Substitutions in an antibody Fv modelled against an RNase H type-1 domain

The starting design is an antibody Fv that sits across strands, helices and loops of an RNase H type-1 domain-containing protein from the Patescibacteria group. The target sequence may represent just one domain of that protein. Every structure and binding effect described here is predicted by computation, and none is measured.

Target sequence: MKKIIIYTDGGSRNNPGIAGAGVFISDEKGNELKKAKKFLGIQTNNWAEYEALIIGLEKAKGLLGSEIGNTEVEVRMDSQLIVRQINGEYRVKEPSLFQQFVKVNNLKVNFPHIQFVHIPRAENKEADRLANEAMDAK

Starting design: VH: EVQLVESGGGLVQPGGSLRLSCAASGFSVSSYPIHWVRQAPGKGLEWVASIRTAGGVTSYADSVKGRFTISADTSKNTAYLQMNSLRAEDTAVYYCARNIGNIFSYSTKYLDYWGQGTLVTVSS VL: DIQMTQSPSSLSASVGDRVTITCRASQSYSNNLAWYQQKPGKAPKLLIYSGDLLQSGVPSRFSGSRSGTDFTLTISSLQPEDFATYYCQQHRFNIITFGQGTKVEIK

Backbone model:
């Protein structure tokens, strides 16, 4: 079965503050398949993390097309809070995140072989770099 | 209250077939994936198969691929395990269990509710 | 491919003892490990999921922890009802793998 890895990172400066999202999608050997970044305006860290995840899932869906059903998709994030919320282990209590949470859940339905894992920040460098580039261009 | 009740176990000869049922109550099998886990006498737990009815996703352990088929009938709120070409090593208590993560959090695979089990004996 | 090593295979302990059981997961940064208790003739019962989260209704003397690739189930003060077999479980995508089990017996 084919495997891809989606790295996402979102952040804001001053929380809330200037925010950006970064997405790096690779094969299991680390070869780049897709990059994305987006300036998010003024947002919180957690809002930016959720938006980066949404962008990552949307880009992966477009990339995989008809192969989505036969592809293992591993989403790597350096926010344990978001990973546990998406995995149903923590409640989402902040109302400003509710619509993003629902959108992630709707997107997940497209991926029959998906998992979400927490990774150390040092292992999320490409997504972090892309998020910072998005913030710096504004 | 969440309950799962297995049925359909019994004695069967090698090469035979058997269908197990897992009747669920207190939740919908359309909302929560169902797993089959077996335990041979005096042995540990072995995961067998799973089904997520939303999206039609099934998965099998290598030991049963091509011989066992998991399915569900949402109108009866029941999952099934069709076991064909049975072997002596398939002798076990078969449990059905509910996935803690529903269709919105199914990416986690922990089994929070289990049935009582049904014994399958494959012997000549 | 999921690989797990659960240890020990059995242990003897007295009521009141602190008991630890270890399971080595195949991925160093994944918290996708659970612990189950099974008493003779009964179905398994989920105790701990996601490495360290306590299932509803499970006594607080049970805890899960992680150090690197090693996950540990701890029973802080063993009770008579805790004599059972314990299994760790990891998942990878849709595939579930159980450890070999640890039998906790009366000393």
């Amino acid at each position: 079965m084919k495997k891809i890895i989606i790295y996402t990172d979102g952040g804001s400066r001053n929380n809330p503050g200037i925010a950006g999202a970064g997405v790096f999608i690779s094969d299991e050997k680390g070869n780049e398949l897709k990059k994305a970044k987006k300036f998010l305006g003024i947002q919180t860290n957690n809002w930016a993390e959720y938006e980066a995840l949404i962008i990552g899932l949307e880009k992966a869906k477009g990339l995989l097309g008809s192969e989505i059903g036969n592809t293992e998709v591993e989403v790597r994030m350096d926010s344990q809070l978001i990973v546990r919320q998406i995995n149903g282990e923590y409640r989402v209590k902040e109302p400003s995140l509710f619509q993003q949470f629902v959108k992630v859940n709707n997107l997940k339905v497209n991926f029959p072989h998906i998992q979400f894992v927490h990774i150390p920040r040092a292992e999320n460098k490409e997504a972090d770099r892309l998020a910072n580039e998005a913030m710096d261009a504004k | 209250e969440v309950q799962l009740v297995e049925s359909g176990g019994g004695l069967v000869q090698p090469g035979g077939s058997l269908r197990l049922s897992c009747a669920a109550s207190g939740f919908s099998v359309s909302s929560y994936p169902i797993h089959w886990v077996r335990q041979a006498p005096g042995k540990g737990l072995e995961w067998v198969a799973s089904i997520r009815t939303a999206g039609g996703v099934t998965s099998y352990a290598d030991s049963v691929k091509g011989r066992f088929t998991i399915s569900a009938d949402t109108s009866k709120n029941t999952a099934y395990l069709q076991m064909n070409s049975l072997r002596a090593e398939d002798t076990a208590v078969y449990y059905c269990a509910r996935n803690i993560g529903n269709i919105f959090s199914y990416s986690t695979k922990y089994l929070d509710y289990w049935g009582q089990g049904t014994l399958v004996t494959v012997s000549s | 491919d999921i690989q797990m090593t659960q240890s020990p295979s059995s242990l003897s302990a007295s009521v009141g003892d602190r008991v630890t059981i270890t399971c080595r997961a195949s991925q160093s940064y994944s918290n996708n490990l659970a612990w189950y208790q099974q008493k003779p003739g009964k179905a398994p019962k989920l105790l701990i999921y996601s490495g360290d989260l306590l299932q509803s209704g499970v006594p607080s003397r049970f805890s899960g922890s992680r150090s690197g690739t090693d996950f540990t189930l701890t029973i802080s003060s063993l009770q008579p009802e805790d004599f059972a077999t314990y299994y760790c479980q990891q998942h990878r995508f849709n595939i579930i793998t159980f450890g070999q089990g640890t039998k906790v017996e009366i000393k």

Binder residues are marked HC (heavy chain) or LC (light chain), and unmarked residues belong to the target. Numbering is sequential along each chain rather than following an antibody scheme.

In CDR-H3, HC F104 rests on N105 and hydrogen bonds through its backbone to K108. HC Y106 touches I114 and bonds to the backbone of K108 and F111, while HC S107 bonds to N87 and touches F116. HC T108 also meets N87, and HC V57 in CDR-H2 lies against P112.

In CDR-L3, LC F93 covers the strand residues E72 to E74 and the stretch from H113 to Q115. It is flanked by LC R92, near K3, and LC N94, which bonds to H113 and the P112 backbone. CDR-L2 engages R84 and E89 through LC S50, LC D52 and LC L53, and LC Y29 in CDR-L1 reaches I119. Each variant is built on and compared with the running best, initially this design.

The predicted effect of HC F104I on binding, judged against the running best, is neutral. Isoleucine gives up the ring's packing against N105 but keeps the backbone hydrogen bond to K108. That packing therefore seems to contribute little, and phenylalanine stays.

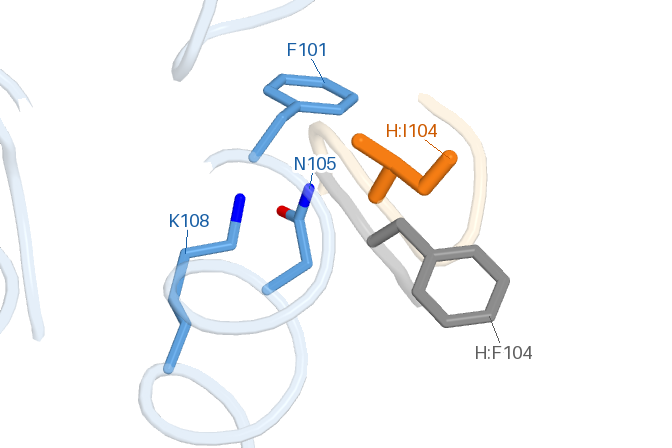
HC F104I is shown near F101, N105 and K108, with the old side chain in gray, the new one in orange and target residues in blue. Each close-up shows one of several predicted models, with close polar atoms joined by dashes; a bond that most other predictions lack is treated as absent in the text.

Set against the running best, LC R92Y is predicted to bind better. Arginine places a positive charge close to the positive K3, whereas tyrosine is uncharged and hydrogen bonds to that lysine. Exchanging a repulsion for a favorable polar contact is the likely source of the gain. This variant becomes the running best.

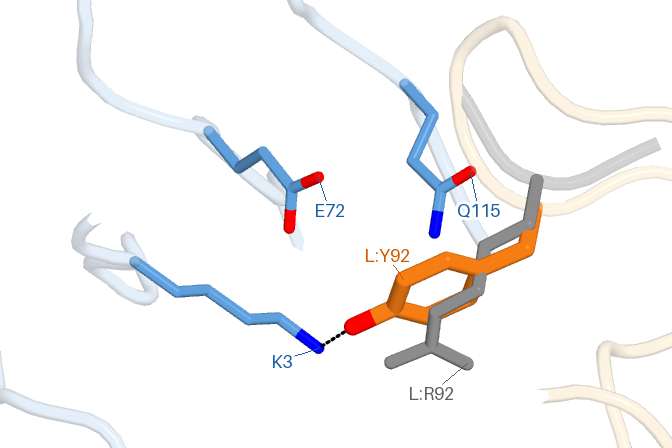
LC R92Y is shown with K3, E72 and Q115.

With LC F93I in place, the binder is predicted to match the running best. Phenylalanine spreads over K3, E72 to E74 and H113 to Q115, while isoleucine keeps only the packing on E72 and H113 and the backbone bond to Q115. The neighboring LC Y92 picks up a hydrogen bond to E74, which may offset the smaller footprint. The substitution is not kept.

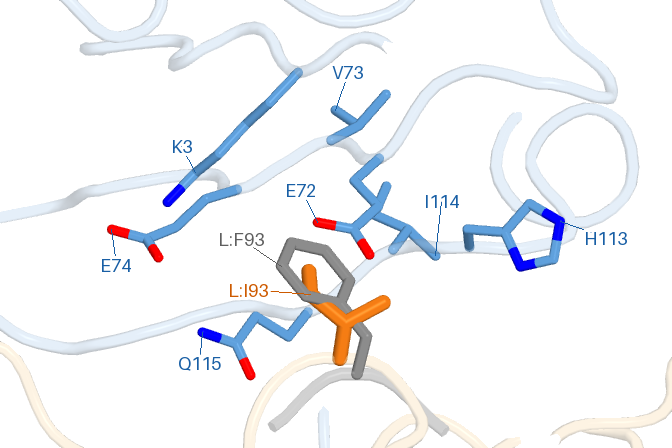
LC F93I is shown with K3, E72 to E74 and H113 to Q115.

The variant combining HC V57M/S107Y with LC N31D/F93Y is predicted to bind the target far worse. HC Y107 lies against K108 and I114 instead of bonding to N87, and HC Y106 loses its bond to the K108 backbone. LC Y93 retains much of the original packing but lacks the backbone bond to Q115. HC M57 loses valine's faint contact with P112 and H113, while LC D31 turns a marginal contact into a hydrogen bond with Q80. The lost bonds may explain the decline, but no one substitution can be blamed, and all are dropped.

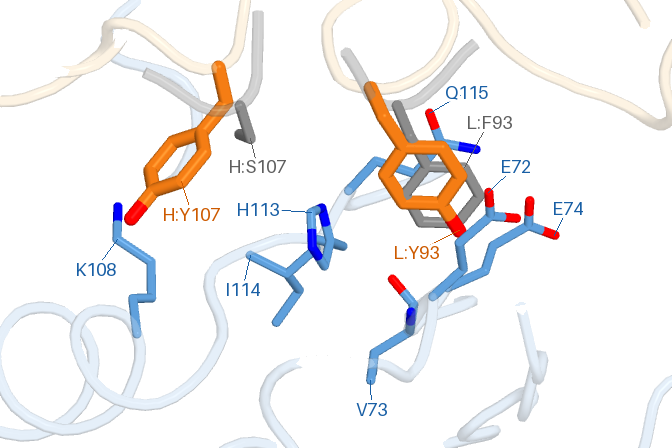
LC F93Y and HC S107Y are shown with E72 to E74, K108 and H113 to Q115.

One would expect the variant with HC S105N/S107T and LC S30T/F93Q to bind much more weakly than the running best. HC N105 moves from serine's contact with N87 to a bond with the G88 backbone. HC T107 keeps the N87 bond and meets I114 and F116, and LC T30 loses a slight contact with H118. LC Q93 bonds to the V73 backbone and keeps its own backbone bond to Q115, but covers much less surface than phenylalanine. A polar side chain may suit that patch poorly, although it is not tested alone. The variant is set aside.

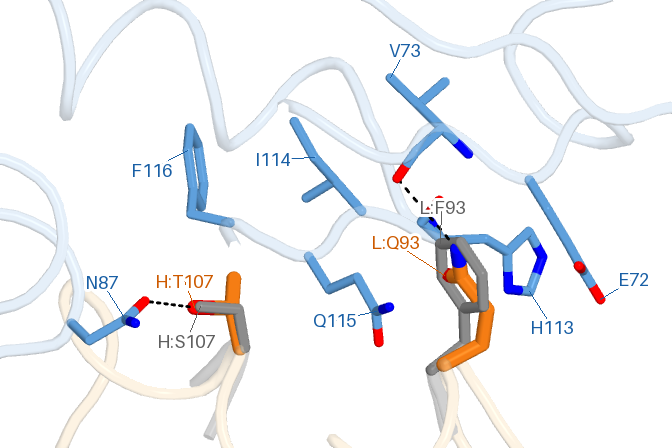
LC F93Q and HC S107T are shown with E72, V73, N87 and H113 to F116.

In this model, HC F104Y/Y110W together with LC Y92L/F93G appears to leave the binder far worse at binding the target. No reliable bound arrangement emerges, so new contacts cannot be described. Leucine cannot make the side-chain bond from LC Y92 to K3, and glycine removes the broad face of LC F93. Those losses are plausible causes, but cannot be separated from enlarging HC F104, which bonds to K108, and HC Y110, which grazes E89. None of these substitutions is retained.

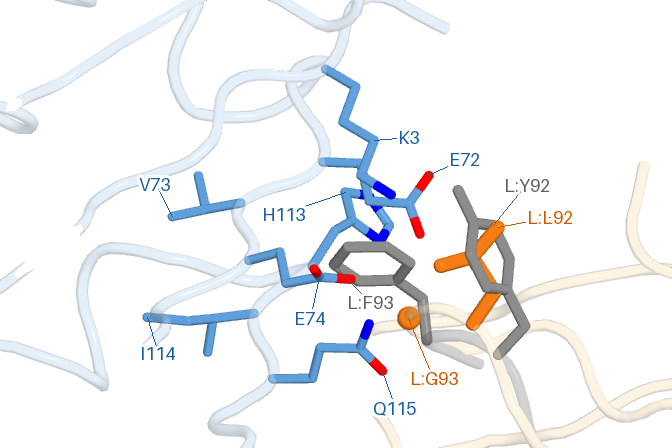
LC F93G and LC Y92L are shown with K3, E72 to E74 and H113 to Q115.

The predicted effect of HC Y106F on binding, judged against the running best, is an improvement. Removing the hydroxyl sacrifices the bond to the K108 backbone, but the ring now packs against K108 and V109 as well as I114. Valine, isoleucine and the hydrocarbon stem of lysine offer a largely nonpolar surface, which probably suits the plain ring in this setting. HC Y106F is carried forward.

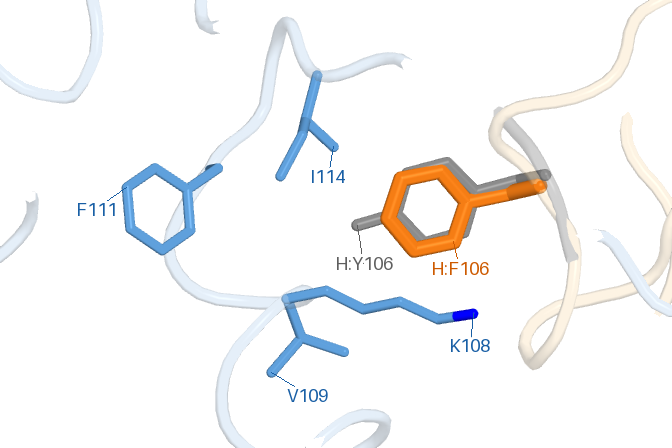
HC Y106F is shown with K108, V109, F111 and I114.

Relative to the running best, HC R52M/S107Y combined with LC L53I/N94G is predicted to bind far worse. The model cannot place this variant on the target with confidence. The replaced residues supply a light touch on P112 (HC R52), contacts with N87 and F116 (HC S107), packing on R84 and E89 (LC L53), and bonds to P112 and H113 (LC N94). HC S107Y has now appeared in two much weaker variants, which suggests that bulk is unwelcome there without proving it. The running best is unchanged.

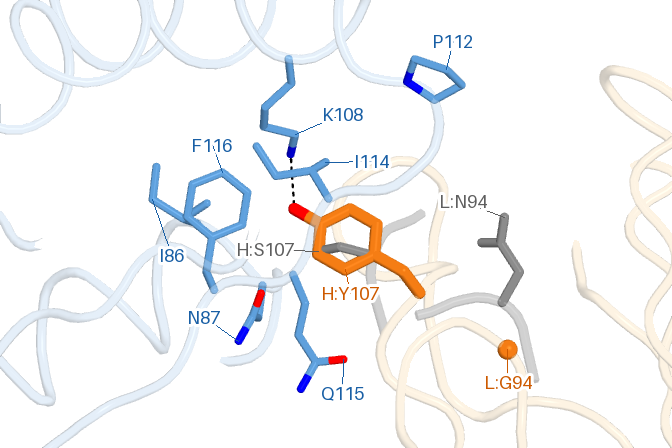
HC S107Y and LC N94G are shown with I86, N87, K108, P112 and I114 to F116.

With HC S107T in place, the binder is expected to perform about as well as the running best. Threonine, like serine, hydrogen bonds to N87 and rests against F116. The added methyl group appears to fit without bringing a benefit, so serine stays. This also makes the substitution an unlikely sole cause of the earlier loss in the variant containing LC F93Q.

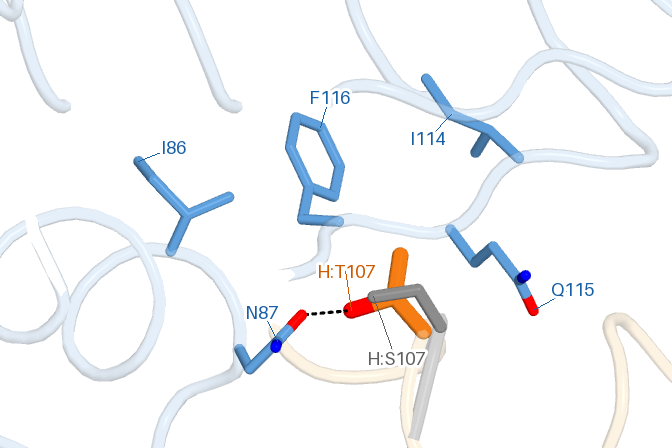
HC S107T is shown with I86, N87 and I114 to F116.

The variant joining HC S105A/S107T/T108V to LC S30V is predicted to bind the target better. HC A105 only brushes N87, G88 and K108, where serine packed against N87. HC T107 preserves the contacts with N87 and F116, and HC V108 sits against N87 as the similarly shaped threonine did. LC position 30 has no lasting target contact before or after, and LC Y29 loses its packing against R76. These contacts do not explain the gain, which may involve loop shape. The whole set enters the running best.

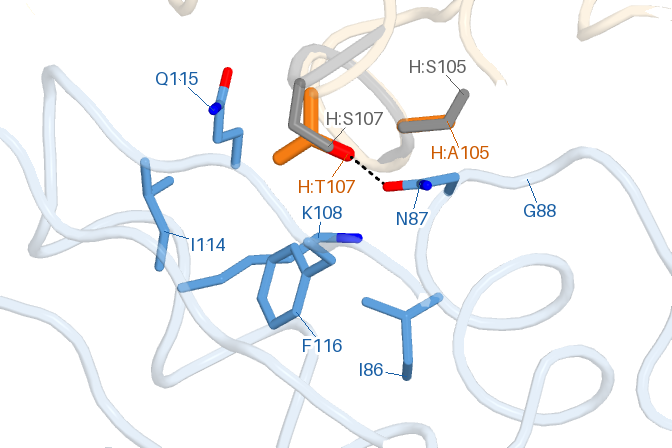
HC S107T and HC S105A are shown with I86 to G88, K108 and I114 to F116.

One would expect the HC F104W variant to bind about as tightly as the running best. Tryptophan keeps the backbone bond to K108 and adds packing against N105. Nearby, HC T107 gains contact with K108 while HC F106 loses I114. Taken with the isoleucine result, this suggests that the position accepts hydrophobic side chains of quite different sizes. Phenylalanine is retained.

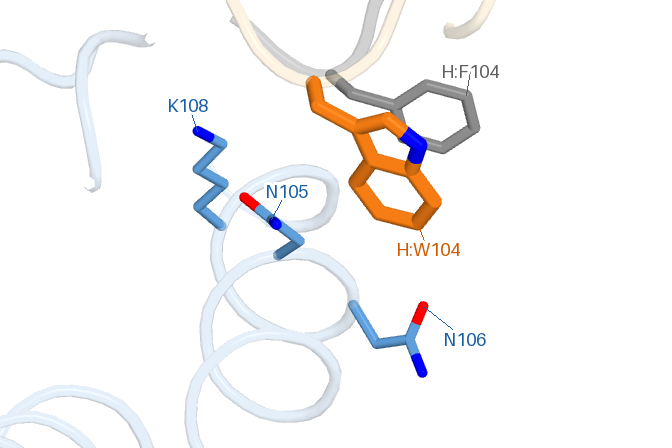
HC F104W is shown with N105, N106 and K108.

In this model, HC F106I/Y110E with LC Y29S/Y92H appears to weaken binding greatly. HC I106 only skims the area where phenylalanine packed, and HC E110 loses tyrosine's slight contact with the acidic E89. LC S29 gives up a bond to R76 and packing on V117 and I119, while LC H92 fails to keep the bonds that tyrosine makes to K3 and E72. HC T107 gains contact with I114, evidently too little to compensate. The loss may well be shared among these smaller replacements for aromatic residues, and the variant is discarded.

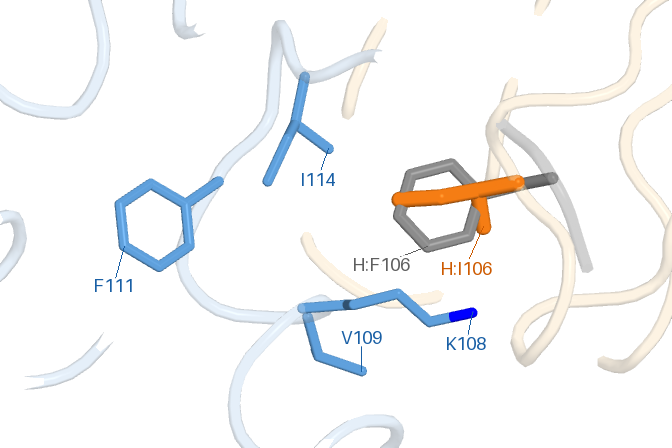
HC F106I is shown with K108, V109, F111 and I114.

The predicted effect of HC T107G on binding, judged against the running best, is a reduction. Glycine loses both the N87 bond and the F116 packing, leaving only faint contact with I114 and Q115. The adjacent HC F106 also comes away from V109 and I114, and new contacts from LC Y29 to R76 and E123 do not make up the difference. A small hydroxyl side chain thus seems to anchor this part of the loop, which glycine may also make more flexible. Threonine stays.

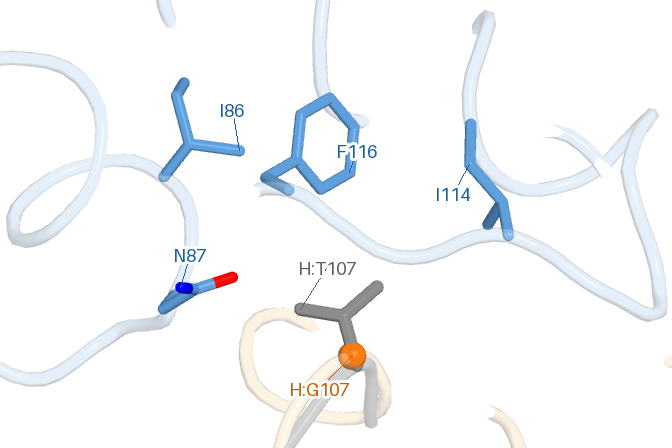
HC T107G is shown with I86, N87, I114 and F116.

Compared with the running best, HC A105S is predicted to be equivalent in binding. The restored serine, like alanine, has only glancing contact with N87, G88 and K108, and alanine is kept. Since this reversal and HC S107T alone are both neutral, the earlier combined gain may come from HC T108V, LC S30V or substitutions acting together.

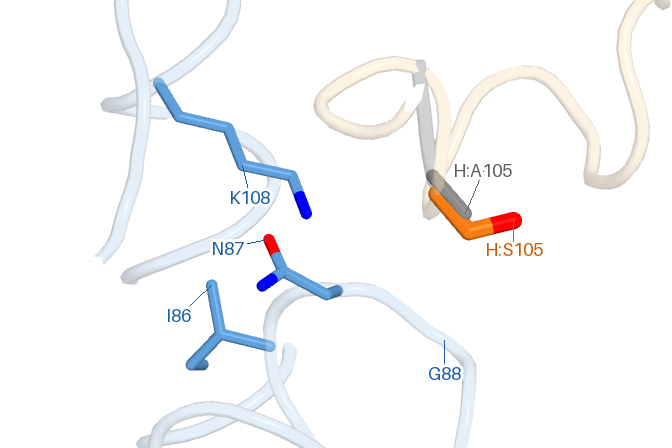
HC A105S is shown with I86 to G88 and K108.

With LC L53Y in place, the binder is predicted to underperform the running best. Leucine lies against R84 and E89, whereas tyrosine finds no stable contact with the target, although LC Y29 regains packing against R76. The compact leucine probably fits along the hydrocarbon portions of these charged side chains in a way the longer, rigid ring cannot. Leucine is retained.

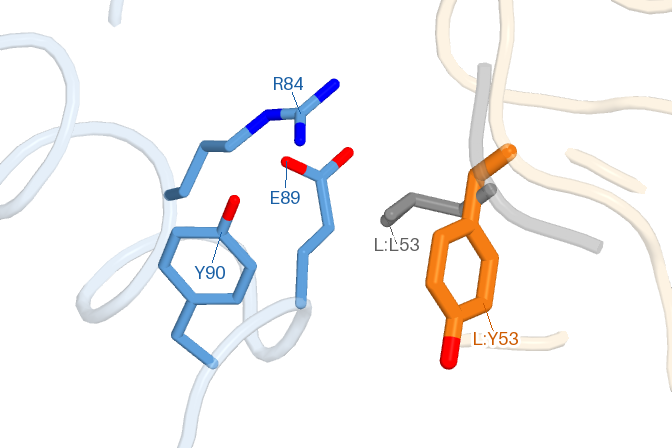
LC L53Y is shown with R84, E89 and Y90.

The LC Y49F variant is predicted to bind the target about as well as the running best. This framework position only grazes E89 with either ring, so the hydroxyl appears to have little role at the interface. The substitution is not adopted.

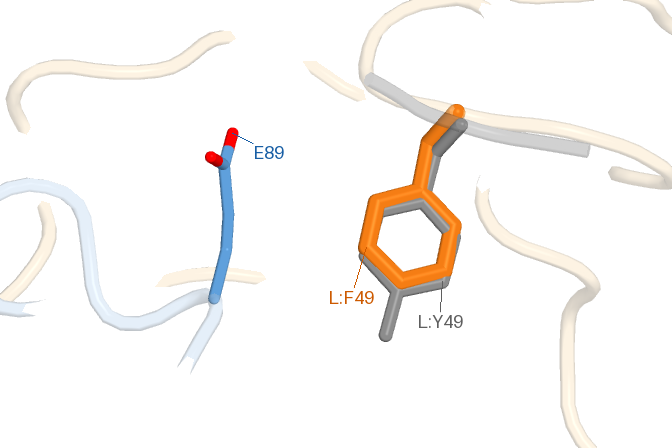
LC Y49F is shown with E89.

One would expect the HC F106Y variant to bind roughly as tightly as the running best. The restored tyrosine makes only light contact with K108, V109 and F111, in place of phenylalanine's packing on K108, V109 and I114. The contacts do not explain why this costs nothing. Phenylalanine's earlier advantage may depend on the neighboring residues, which have since changed. HC F106 remains.

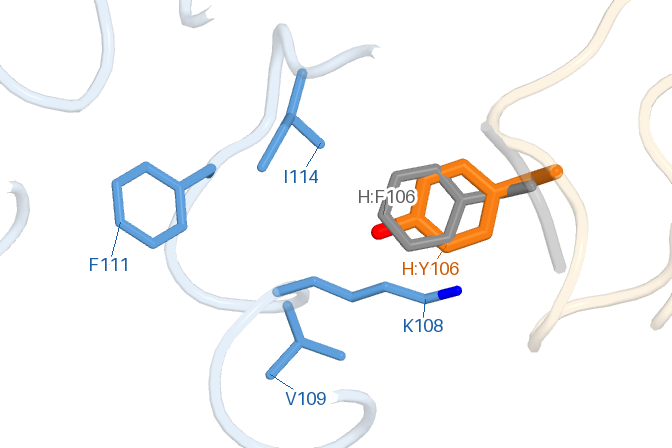
HC F106Y is shown with K108, V109, F111 and I114.

The overall best design carries HC S105A/Y106F/S107T/T108V and LC S30V/R92Y. It is predicted to bind far better than the starting design, and its interface is modelled with confidence.

Final design: VH: EVQLVESGGGLVQPGGSLRLSCAASGFSVSSYPIHWVRQAPGKGLEWVASIRTAGGVTSYADSVKGRFTISADTSKNTAYLQMNSLRAEDTAVYYCARNIGNIFAFTVKYLDYWGQGTLVTVSS VL: DIQMTQSPSSLSASVGDRVTITCRASQSYVNNLAWYQQKPGKAPKLLIYSGDLLQSGVPSRFSGSRSGTDFTLTISSLQPEDFATYYCQQHYFNIITFGQGTKVEIK

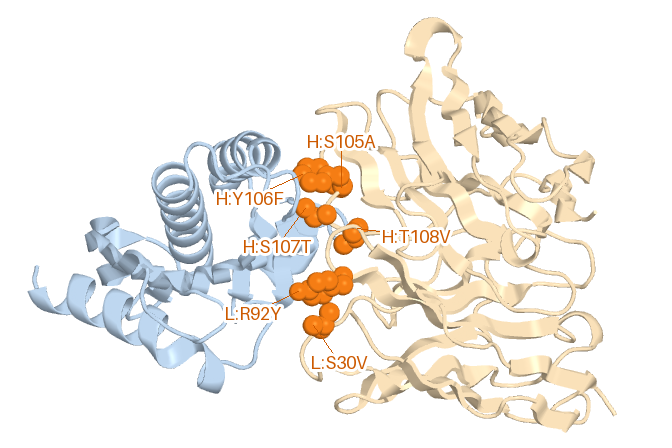
The whole final complex is shown with the target in pale blue, the binder in pale orange and the side chains that differ from the start as orange spheres.

For this target, the predictions favor an uncharged hydrogen-bonding side chain facing K3 and E72, with tyrosine preferred to arginine at LC 92. Beside it, they favor a hydrophobic residue at LC 93, where phenylalanine or isoleucine lies on the strands and keeps the backbone bond to Q115. In CDR-H3, they favor an aromatic ring at HC 106 near K108, V109 and I114, with phenylalanine equal to or better than tyrosine, and serine or threonine at HC 107 to engage N87 and F116. Leucine is preferred to tyrosine at LC 53, against R84 and E89.

The final model also retains the salt bridge from LC D52 to R84, bonds from LC S50 to R84 and E89 and from LC N94 to H113, and LC Y29 against R76, V117 and I119, though none of these positions is varied alone. The valines at HC 108 and LC 30 are supported only as part of a set, while HC 104, HC 105 and LC 49 tolerate the single substitutions tried. The clearest things to avoid, according to the predictions, are a positive charge beside K3, glycine at HC 107 and tyrosine at LC 53. Tyrosine at HC 107, glutamine or glycine at LC 93, and the removal of several interface rings at once also warrant caution, on the weaker evidence of combined variants.